Binder edits at a helical surface of a bacterial oxidoreductase

The binder covered a largely helical surface of an oxidoreductase from the Terrabacteria group, where nonpolar side chains lay among arginines and aspartates. The effects described here were derived from the interfaces of computed structures, so neither structures nor outcomes were measured.

Target sequence: MARTVADVMTSHPATVEADQPVSVAASLMRDNDTGAVIVNDNGRIKGIVTDRDITVRVTADERGPDTPVRDACSPSVEAVGPDTSIDQAVQLMRTHAVRRLPVVEDGRAVGVVSLGDLAMERDPNSALADISAAEGNR

Starting sequence of the 92-residue minibinder: SPLAELEIIVILIKFAAAKLGLTYRELGKMTREEHAEVYKNNPDELAKLGVTHEQLAGVDFDDEDFWYLFSQLVEFFAERQERALRKANGEQ

Folding the sequences together gives this model.
């Protein structure tokens, strides 16, 4: 059963440089079917940019696709290691008000763990429950 | 523990959606006071779903960190539900 972030994380996360355009981050999200991309700055992990970040901080402000990723990305959050317990990861998400944490080993992003991944792990029927809730809505 | 809290929140969200006949998007529009009232009034039903009376008594919707986590999970379930409906419609 899953005990560490390595057990539940998305491995080999897509990365983008902080000064690259948000269009590159969006393309990586589409191509990797992910809502988040790791942001690097000069070989160092800087943070995470999400599809919500782009919507809220770029599109809503009527900025173009050439906006640098650094202007959209979420504030840096304490990274976790692959051996970090799931309990610690949830606590960090809770206290830092973030939905995702980068998983870092030796300064390199090796994964992303998300609140949604953890919810799915603990509720194997969530897809059926989503459909049931929609059916109950009149 | 934080993981146990996550599991409790998932049960609460699914219970409320089913009890009230709401989508998760509609559930997300409820205030923290409205959420607290739903769960406070249904302790026996929640116990049958695995949230003991003691666990429920420890749930504090006035805790800003808890409310953030709860709200983010509602948003996650809403987004997932909406994606599933779009895929179903696009496959027709």
């Amino acid at each position: 059963m899953a005990r560490t972030v390595a057990d539940v994380m998305t491995s080999h996360p897509a990365t983008v440089e902080a000064d690259q355009p948000v269009s590159v981050a969006a393309s990586l999200m589409r191509d990797n079917d992910t809502g988040a991309v790791i942001v690097n700055d000069n070989g160092r992990i800087k943070g995470i940019v999400t599809d919500r970040d782009i919507t809220v901080r770029v599109t809503a402000d009527e900025r173009g696709p050439d906006t640098p990723v650094r202007d959209a990305c979420s504030p840096s959050v304490e990274a976790v290691g692959p051996d970090t317990s799931i309990d610690q990861a949830v606590q960090l998400m809770r206290t830092h008000a973030v939905r995702r944490l980068p998983v870092v080993e030796d300064g390199r992003a090796v994964g992303v763990v998300s609140l949604g991944d953890l919810a799915m792990e603990r509720d194997p029927n969530s897809a059926l429950a989503d459909i049931s809730a929609a059916e109950g809505n009149r | 523990s934080p993981l146990a809290e996550l599991e409790i929140i998932v049960i609460l969200i699914k219970f409320a959606a089913a009890k009230l006949g709401l989508t998760y998007r509609e559930l997300g529009k409820m205030t923290r006071e409205e959420h607290a009232e739903v769960y406070k009034n249904n302790p026996d039903e929640l116990a049958k779903l695995g949230v003991t009376h003691e666990q429920l008594a420890g749930v504090d919707f006035d805790d800003e960190d808890f409310w953030y986590l709860f709200s983010q999970l509602v948003e996650f379930f809403a987004e997932r539900q909406e994606r599933a409906l779009r895929k179903a419609n696009g496959e027709q």

On the target, the site comprised a helical stretch from I86 to R94, a loop from A97 to R99, and a mostly helical stretch from L115 to D130. The binder faced it chiefly with helices 1 and 6. Each design below was made from, and compared with, the working design, meaning the best one up to that point.

(1) The first edit was P to R at position 2, in binder helix 1, where proline had rested against target D87, V90 and Q91. It merited attention because it impaired predicted binding, and it was not kept. The variant could not be placed reliably on the target, so no contacts were available to explain the loss.

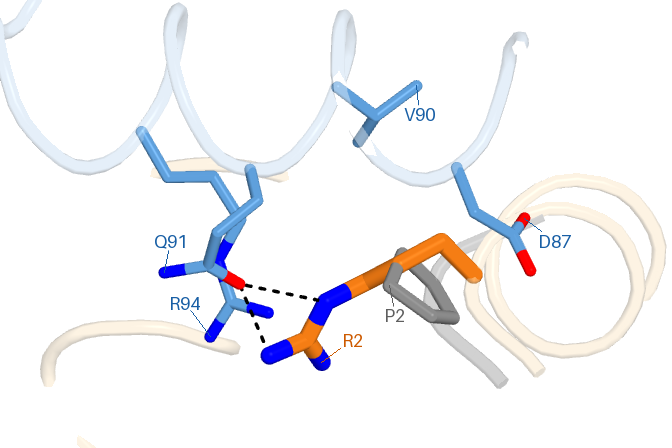
P to R at binder position 2 near target D87, V90, Q91 and R94, with the old side chain in gray, the new one in orange and target residues in blue. Here and below, any dashes link polar atoms that lie close in one sampled model; the text follows the consensus of the predictions, so the two can differ.

(2) V to I at position 10 altered a helix 1 residue that had touched target A119 and D123. With this edit on the binder, computed binding went up, and the variant became the working design. Isoleucine met the same residues, and its extra carbon probably filled the space beside them more completely.

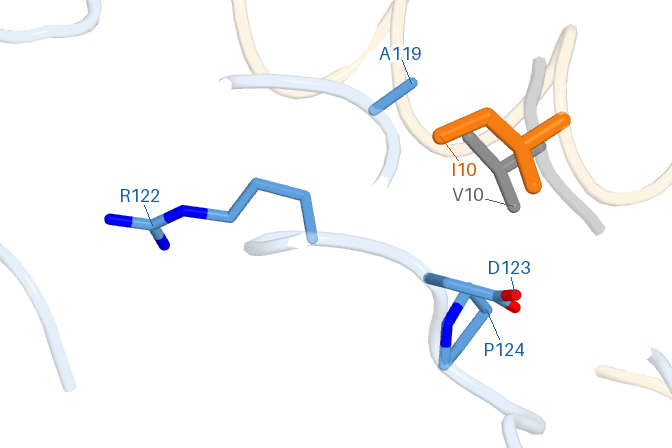
V to I at binder position 10, with target A119, R122, D123 and P124.

(3) L to Y at position 6 replaced a helix 1 leucine that had lain against target L118. By the prediction, it probably impaired binding severely, and leucine stayed. No dependable bound arrangement emerged, although one possible reading was that the large, polar-tipped ring did not fit a nonpolar space suited to leucine.

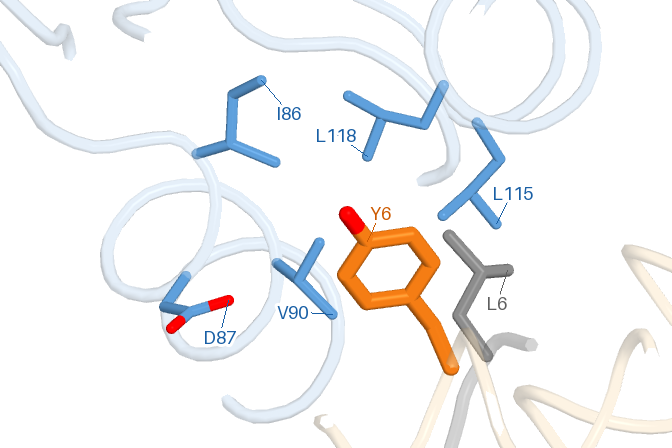
L to Y at binder position 6, with target I86, D87, V90, L115 and L118.

(4) F to Y at position 77, in helix 6, added a hydroxyl to a ring that had only grazed target A119. The resulting binder was expected to bind more avidly than the working design, and took its place. Tyrosine lay against target M120 and hydrogen-bonded to D123, while binder Q72 lost contact with target L115. The gain plausibly came from one side chain suiting both a nonpolar methionine and a neighbouring carboxylate.

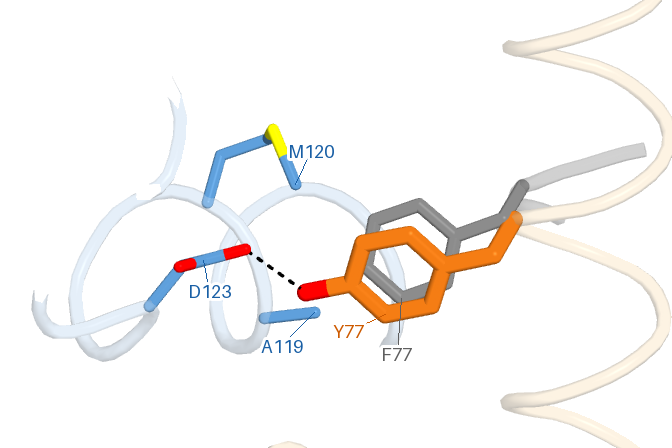
F to Y at binder position 77, with target A119, M120 and D123.

(5) L to A at position 3 shortened a helix 1 residue that had contacted target I86, D87 and R122 and had hydrogen-bonded to D87 through its own backbone. The edit was neutral for predicted binding and was not carried forward. Alanine kept only the backbone bond, which suggested that the leucine side chain had contributed little.

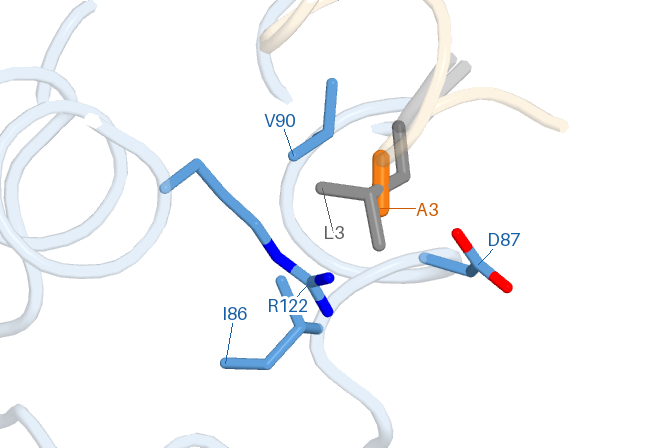
L to A at binder position 3, with target I86, D87, V90 and R122.

(6) Y to I at position 77 exchanged the tyrosine that had touched target M120 and bonded to D123. Introduced into the binder, it gave a modelled affinity that was badly compromised, so tyrosine remained. Isoleucine met target L128 instead, and the binder shifted. Binder L3 and F76 parted from target I86 and A119, respectively, and binder D65 lost its salt bridge to target R94. A short, branched side chain apparently could not supply the reach and hydrogen bond that had helped seat the helix.

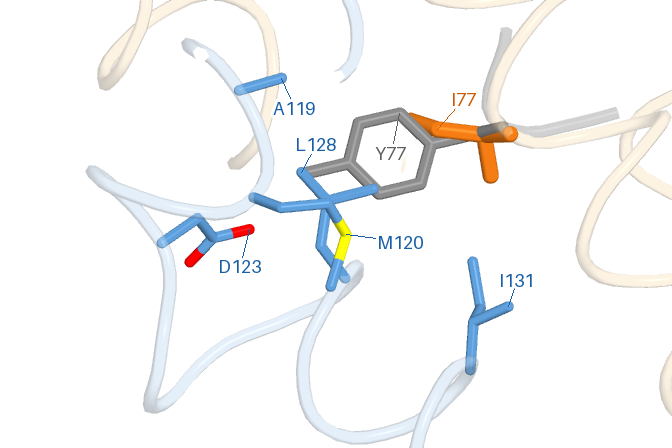
Y to I at binder position 77, with target A119, M120, D123, L128 and I131.

(7) F to H at position 76 changed a helix 6 ring that had covered target G116, A119 and M120. The edit was of interest because it weakened computed binding, and it was set aside. Histidine reached only G116, and the salt bridge from binder D65 to target R94 disappeared. The smaller, more polar ring was probably a poorer cover for this nonpolar patch.

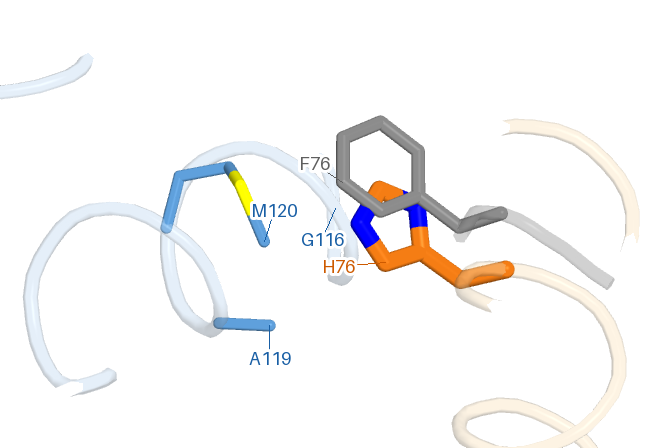
F to H at binder position 76, with target G116, A119 and M120.

(8) E to R at position 7 reversed the charge of a helix 1 residue that had lain along target R122 in a salt bridge. With arginine on the binder, predicted binding fell far below that of the working design, which stood. The new side chain only brushed target R122 and P124. The likely cause was the replacement of an attractive charge pair by a repulsive one.

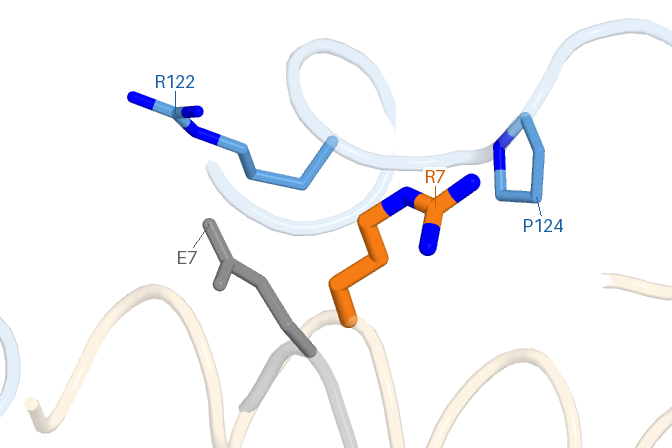
E to R at binder position 7, with target R122 and P124.

(9) L to E at position 6 replaced the leucine that, in the working design, touched target V90 and L118. The computation indicated a probable large loss of binding, and the edit was dropped. As with tyrosine, the binder's placement was uncertain, so the cause could only be inferred: a carboxylate is costly to strip of water and bury among nonpolar side chains.

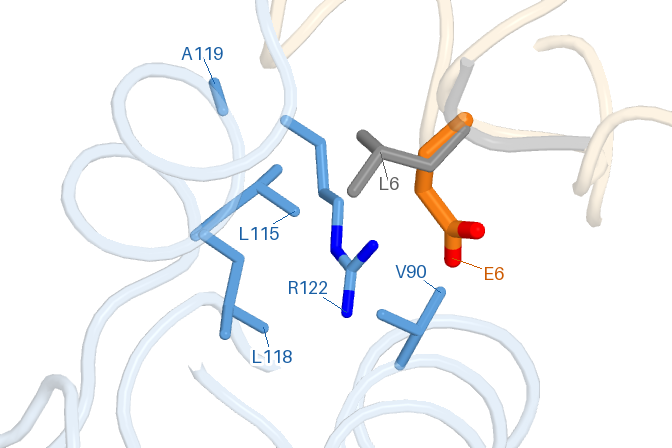
L to E at binder position 6, with the variant laid onto the earlier design's pose beside target V90, L115, L118, A119 and R122.

(10) D to G at position 65 removed a helix 6 side chain that had rested on target R94 and formed a salt bridge with it. This binder was predicted to hold the target more avidly than the working design, and succeeded it. Glycine scarcely reached R94, but binder Y68 gained a hydrogen bond to the backbone of target R99, and binder R80 a salt bridge to target D130. The local contacts did not explain the gain, though glycine may have let the helix settle differently.

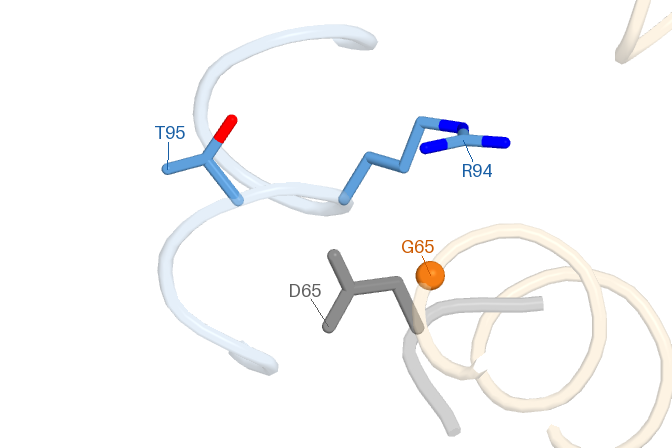
D to G at binder position 65, with target R94 and T95.

(11) L to F at position 69 enlarged a helix 6 residue that had sat against target R94 and L115. The edit was a loss for modelled binding and was not retained. Phenylalanine kept both partners and also reached target V90, so added contact did not ensure a better fit. Its rigid ring may have crowded the site.

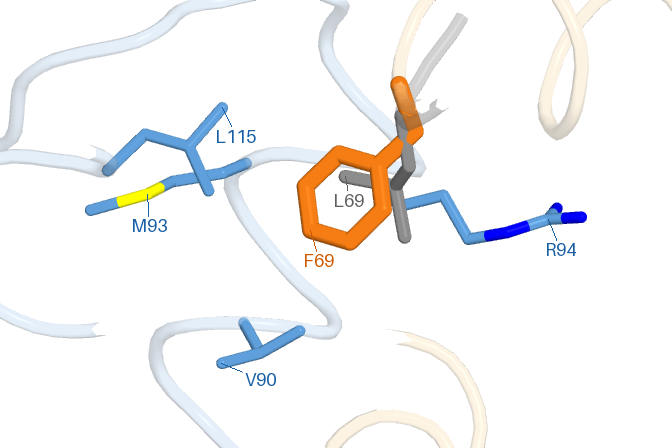
L to F at binder position 69, with target V90, M93, R94 and L115.

(12) P to T at position 2 replaced the proline lying against target D87, V90 and Q91. Once introduced, it left the computed affinity about the same, and the working design was unchanged. Threonine made no persistent contact, binder S1 and L3 lost their hydrogen bonds to target D87, and L3 left target I86. New contacts perhaps compensated: binder E5 hydrogen-bonded to target Q91, while binder L6 and L69 met target R122 and V90, respectively.

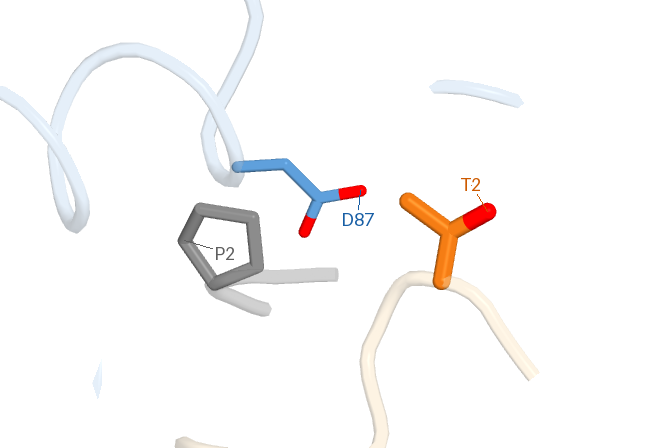
P to T at binder position 2, with the old binder laid onto the new pose beside target D87.

(13) Y to F at position 68 took the hydroxyl from a helix 6 residue that had leaned on target A97 and V98 and hydrogen-bonded to the loop backbone from A97 to R99. It deserved a look because it hardly moved predicted binding, and tyrosine was kept. Phenylalanine preserved the ring contacts without the hydrogen bonds, which implied that those bonds offered little net benefit.

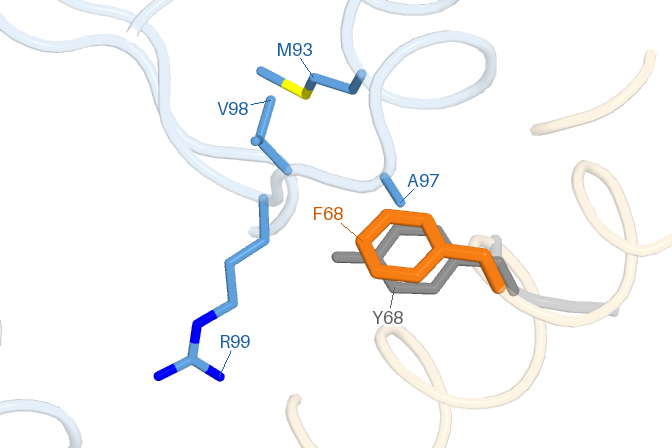
Y to F at binder position 68, with target M93, A97, V98 and R99.

(14) Y to D at position 68 put a short acid in place of the same ring against the target loop. With this edit on the binder, modelled binding went down, and the working design stood. Aspartate found no lasting partner. Binder L6 traded target L118 for R122, binder L69 left target R94, and binder Q72 met target L115. Beside the phenylalanine result, this pointed to the ring as the useful part of the tyrosine.

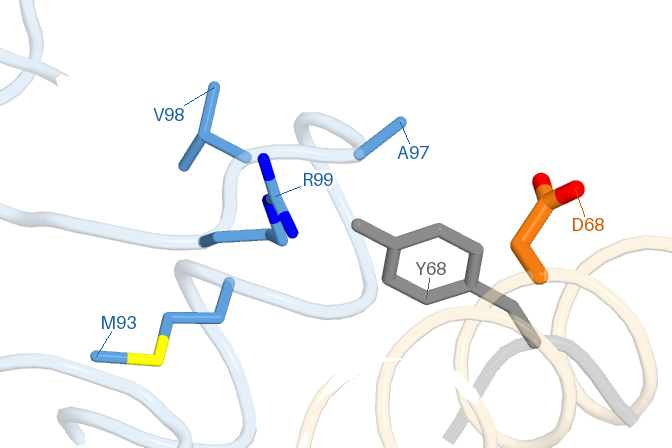
Y to D at binder position 68, with target M93, A97, V98 and R99.

(15) F to M at position 66 changed a helix 6 residue that had only skimmed target R94. It probably made no difference to binding, as computed, and was not adopted. Methionine's contact with R94 was equally marginal, consistent with a position at the edge of the interface.

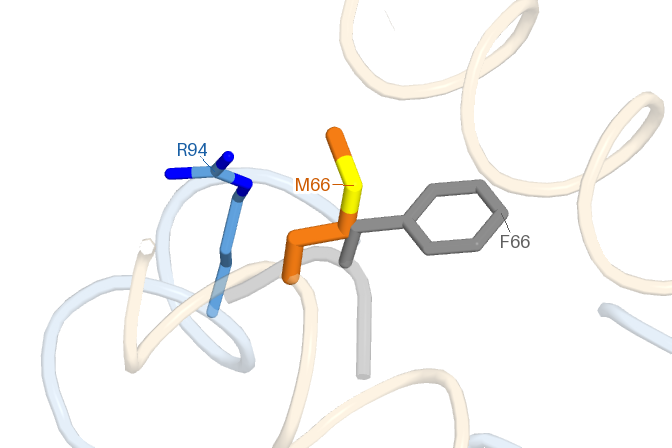
F to M at binder position 66, with target R94.

(16) L to V at position 69 shortened the side chain that had met target R94 and L115. The variant was expected to bind about as avidly as the working design, which was retained. Valine held both contacts, and binder Q72 came against target R99 and L115. A smaller aliphatic residue appeared sufficient here.

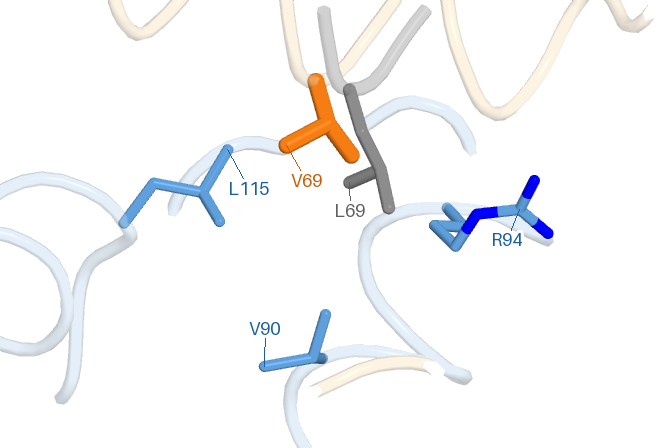
L to V at binder position 69, with target V90, R94 and L115.

(17) R to K at position 80 altered a helix 6 residue that had touched target M120 and formed a salt bridge with D130. The edit was binding-neutral in the prediction, and arginine stayed. Lysine kept only the M120 contact, so the bridge seemed dispensable, perhaps because water competed for those charges.

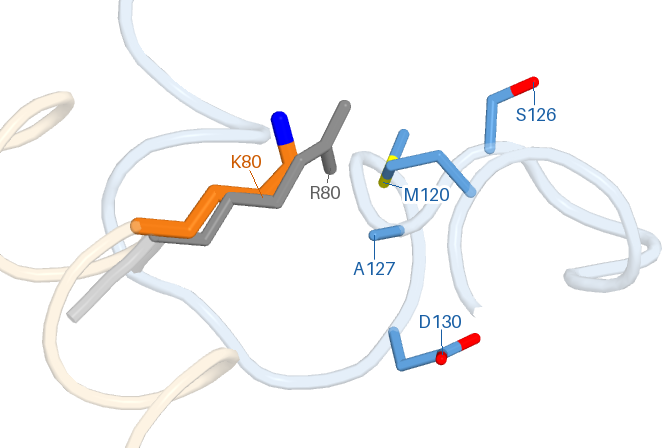
R to K at binder position 80, with target M120, S126, A127 and D130.

(18) L to E at position 69 placed an acid where leucine had contacted target R94 and L115. Introduced into the binder, it greatly compromised the predicted affinity and was discarded. Glutamate formed a salt bridge with R94 and still touched L115, while binder Q72 met target R99 and binder S1 lost its bond to target D87. The new bridge probably did not repay the cost of holding a charge against nonpolar L115.

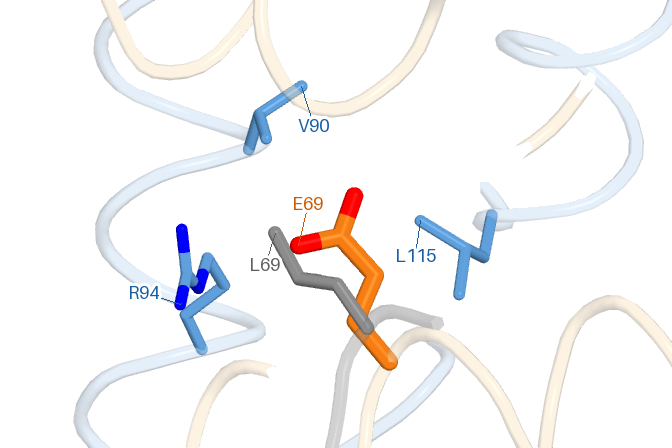
L to E at binder position 69, with target V90, R94 and L115.

(19) Y to Q at position 77 replaced the tyrosine that had lain against target M120 and D123 and hydrogen-bonded to the latter. The edit was notable because it impaired computed binding, and it was not kept. Glutamine made only glancing contact with D123. Binder Q72 gained contact with target L115, and binder E5 no longer rested on target R94. Hydrogen-bonding capacity alone seemed insufficient without a ring to position it and cover M120.

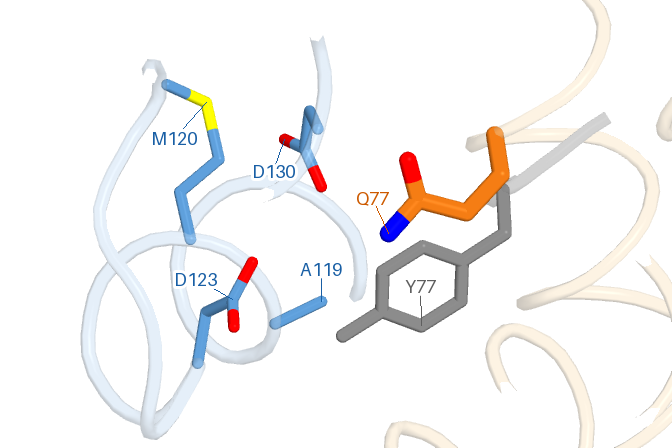
Y to Q at binder position 77, with target A119, M120, D123 and D130.

The best design overall combined V to I at position 10, D to G at position 65 and F to Y at position 77. It ranked far above the starting design in predicted binding, and its interface was modelled with confidence.

Final sequence: SPLAELEIIIILIKFAAAKLGLTYRELGKMTREEHAEVYKNNPDELAKLGVTHEQLAGVDFDDEGFWYLFSQLVEFYAERQERALRKANGEQ

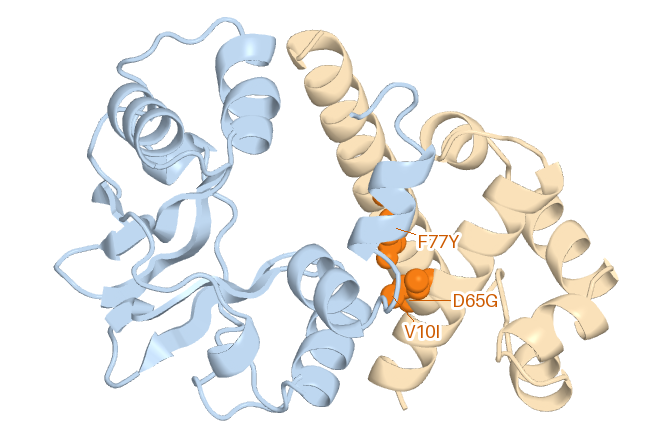
The whole final complex, with the target in pale blue, the binder in pale orange and the side chains that differ from the start as orange spheres.

Against this target, the predictions favored a well-fitted nonpolar interface with selected polar partners. On binder helix 1, this meant leucine at position 6 against target L118, glutamate at position 7 opposite target R122, and isoleucine at position 10 beside target A119 and D123. On helix 6, they favored an aromatic ring at position 68 against the target loop, leucine or valine at position 69 against target L115, and phenylalanine at position 76 over target G116, A119 and M120. Tyrosine at position 77 served target M120 and D123 together, and glycine was preferred to aspartate at position 65.

Binder positions 3, 66 and 80 tolerated the edits tried, and position 2 accepted threonine but not arginine. The predictions disfavored acids at positions 6, 68 and 69, bulky rings at positions 6 and 69, a positive charge at position 7, a smaller polar ring at position 76, and loss of the ring at position 77.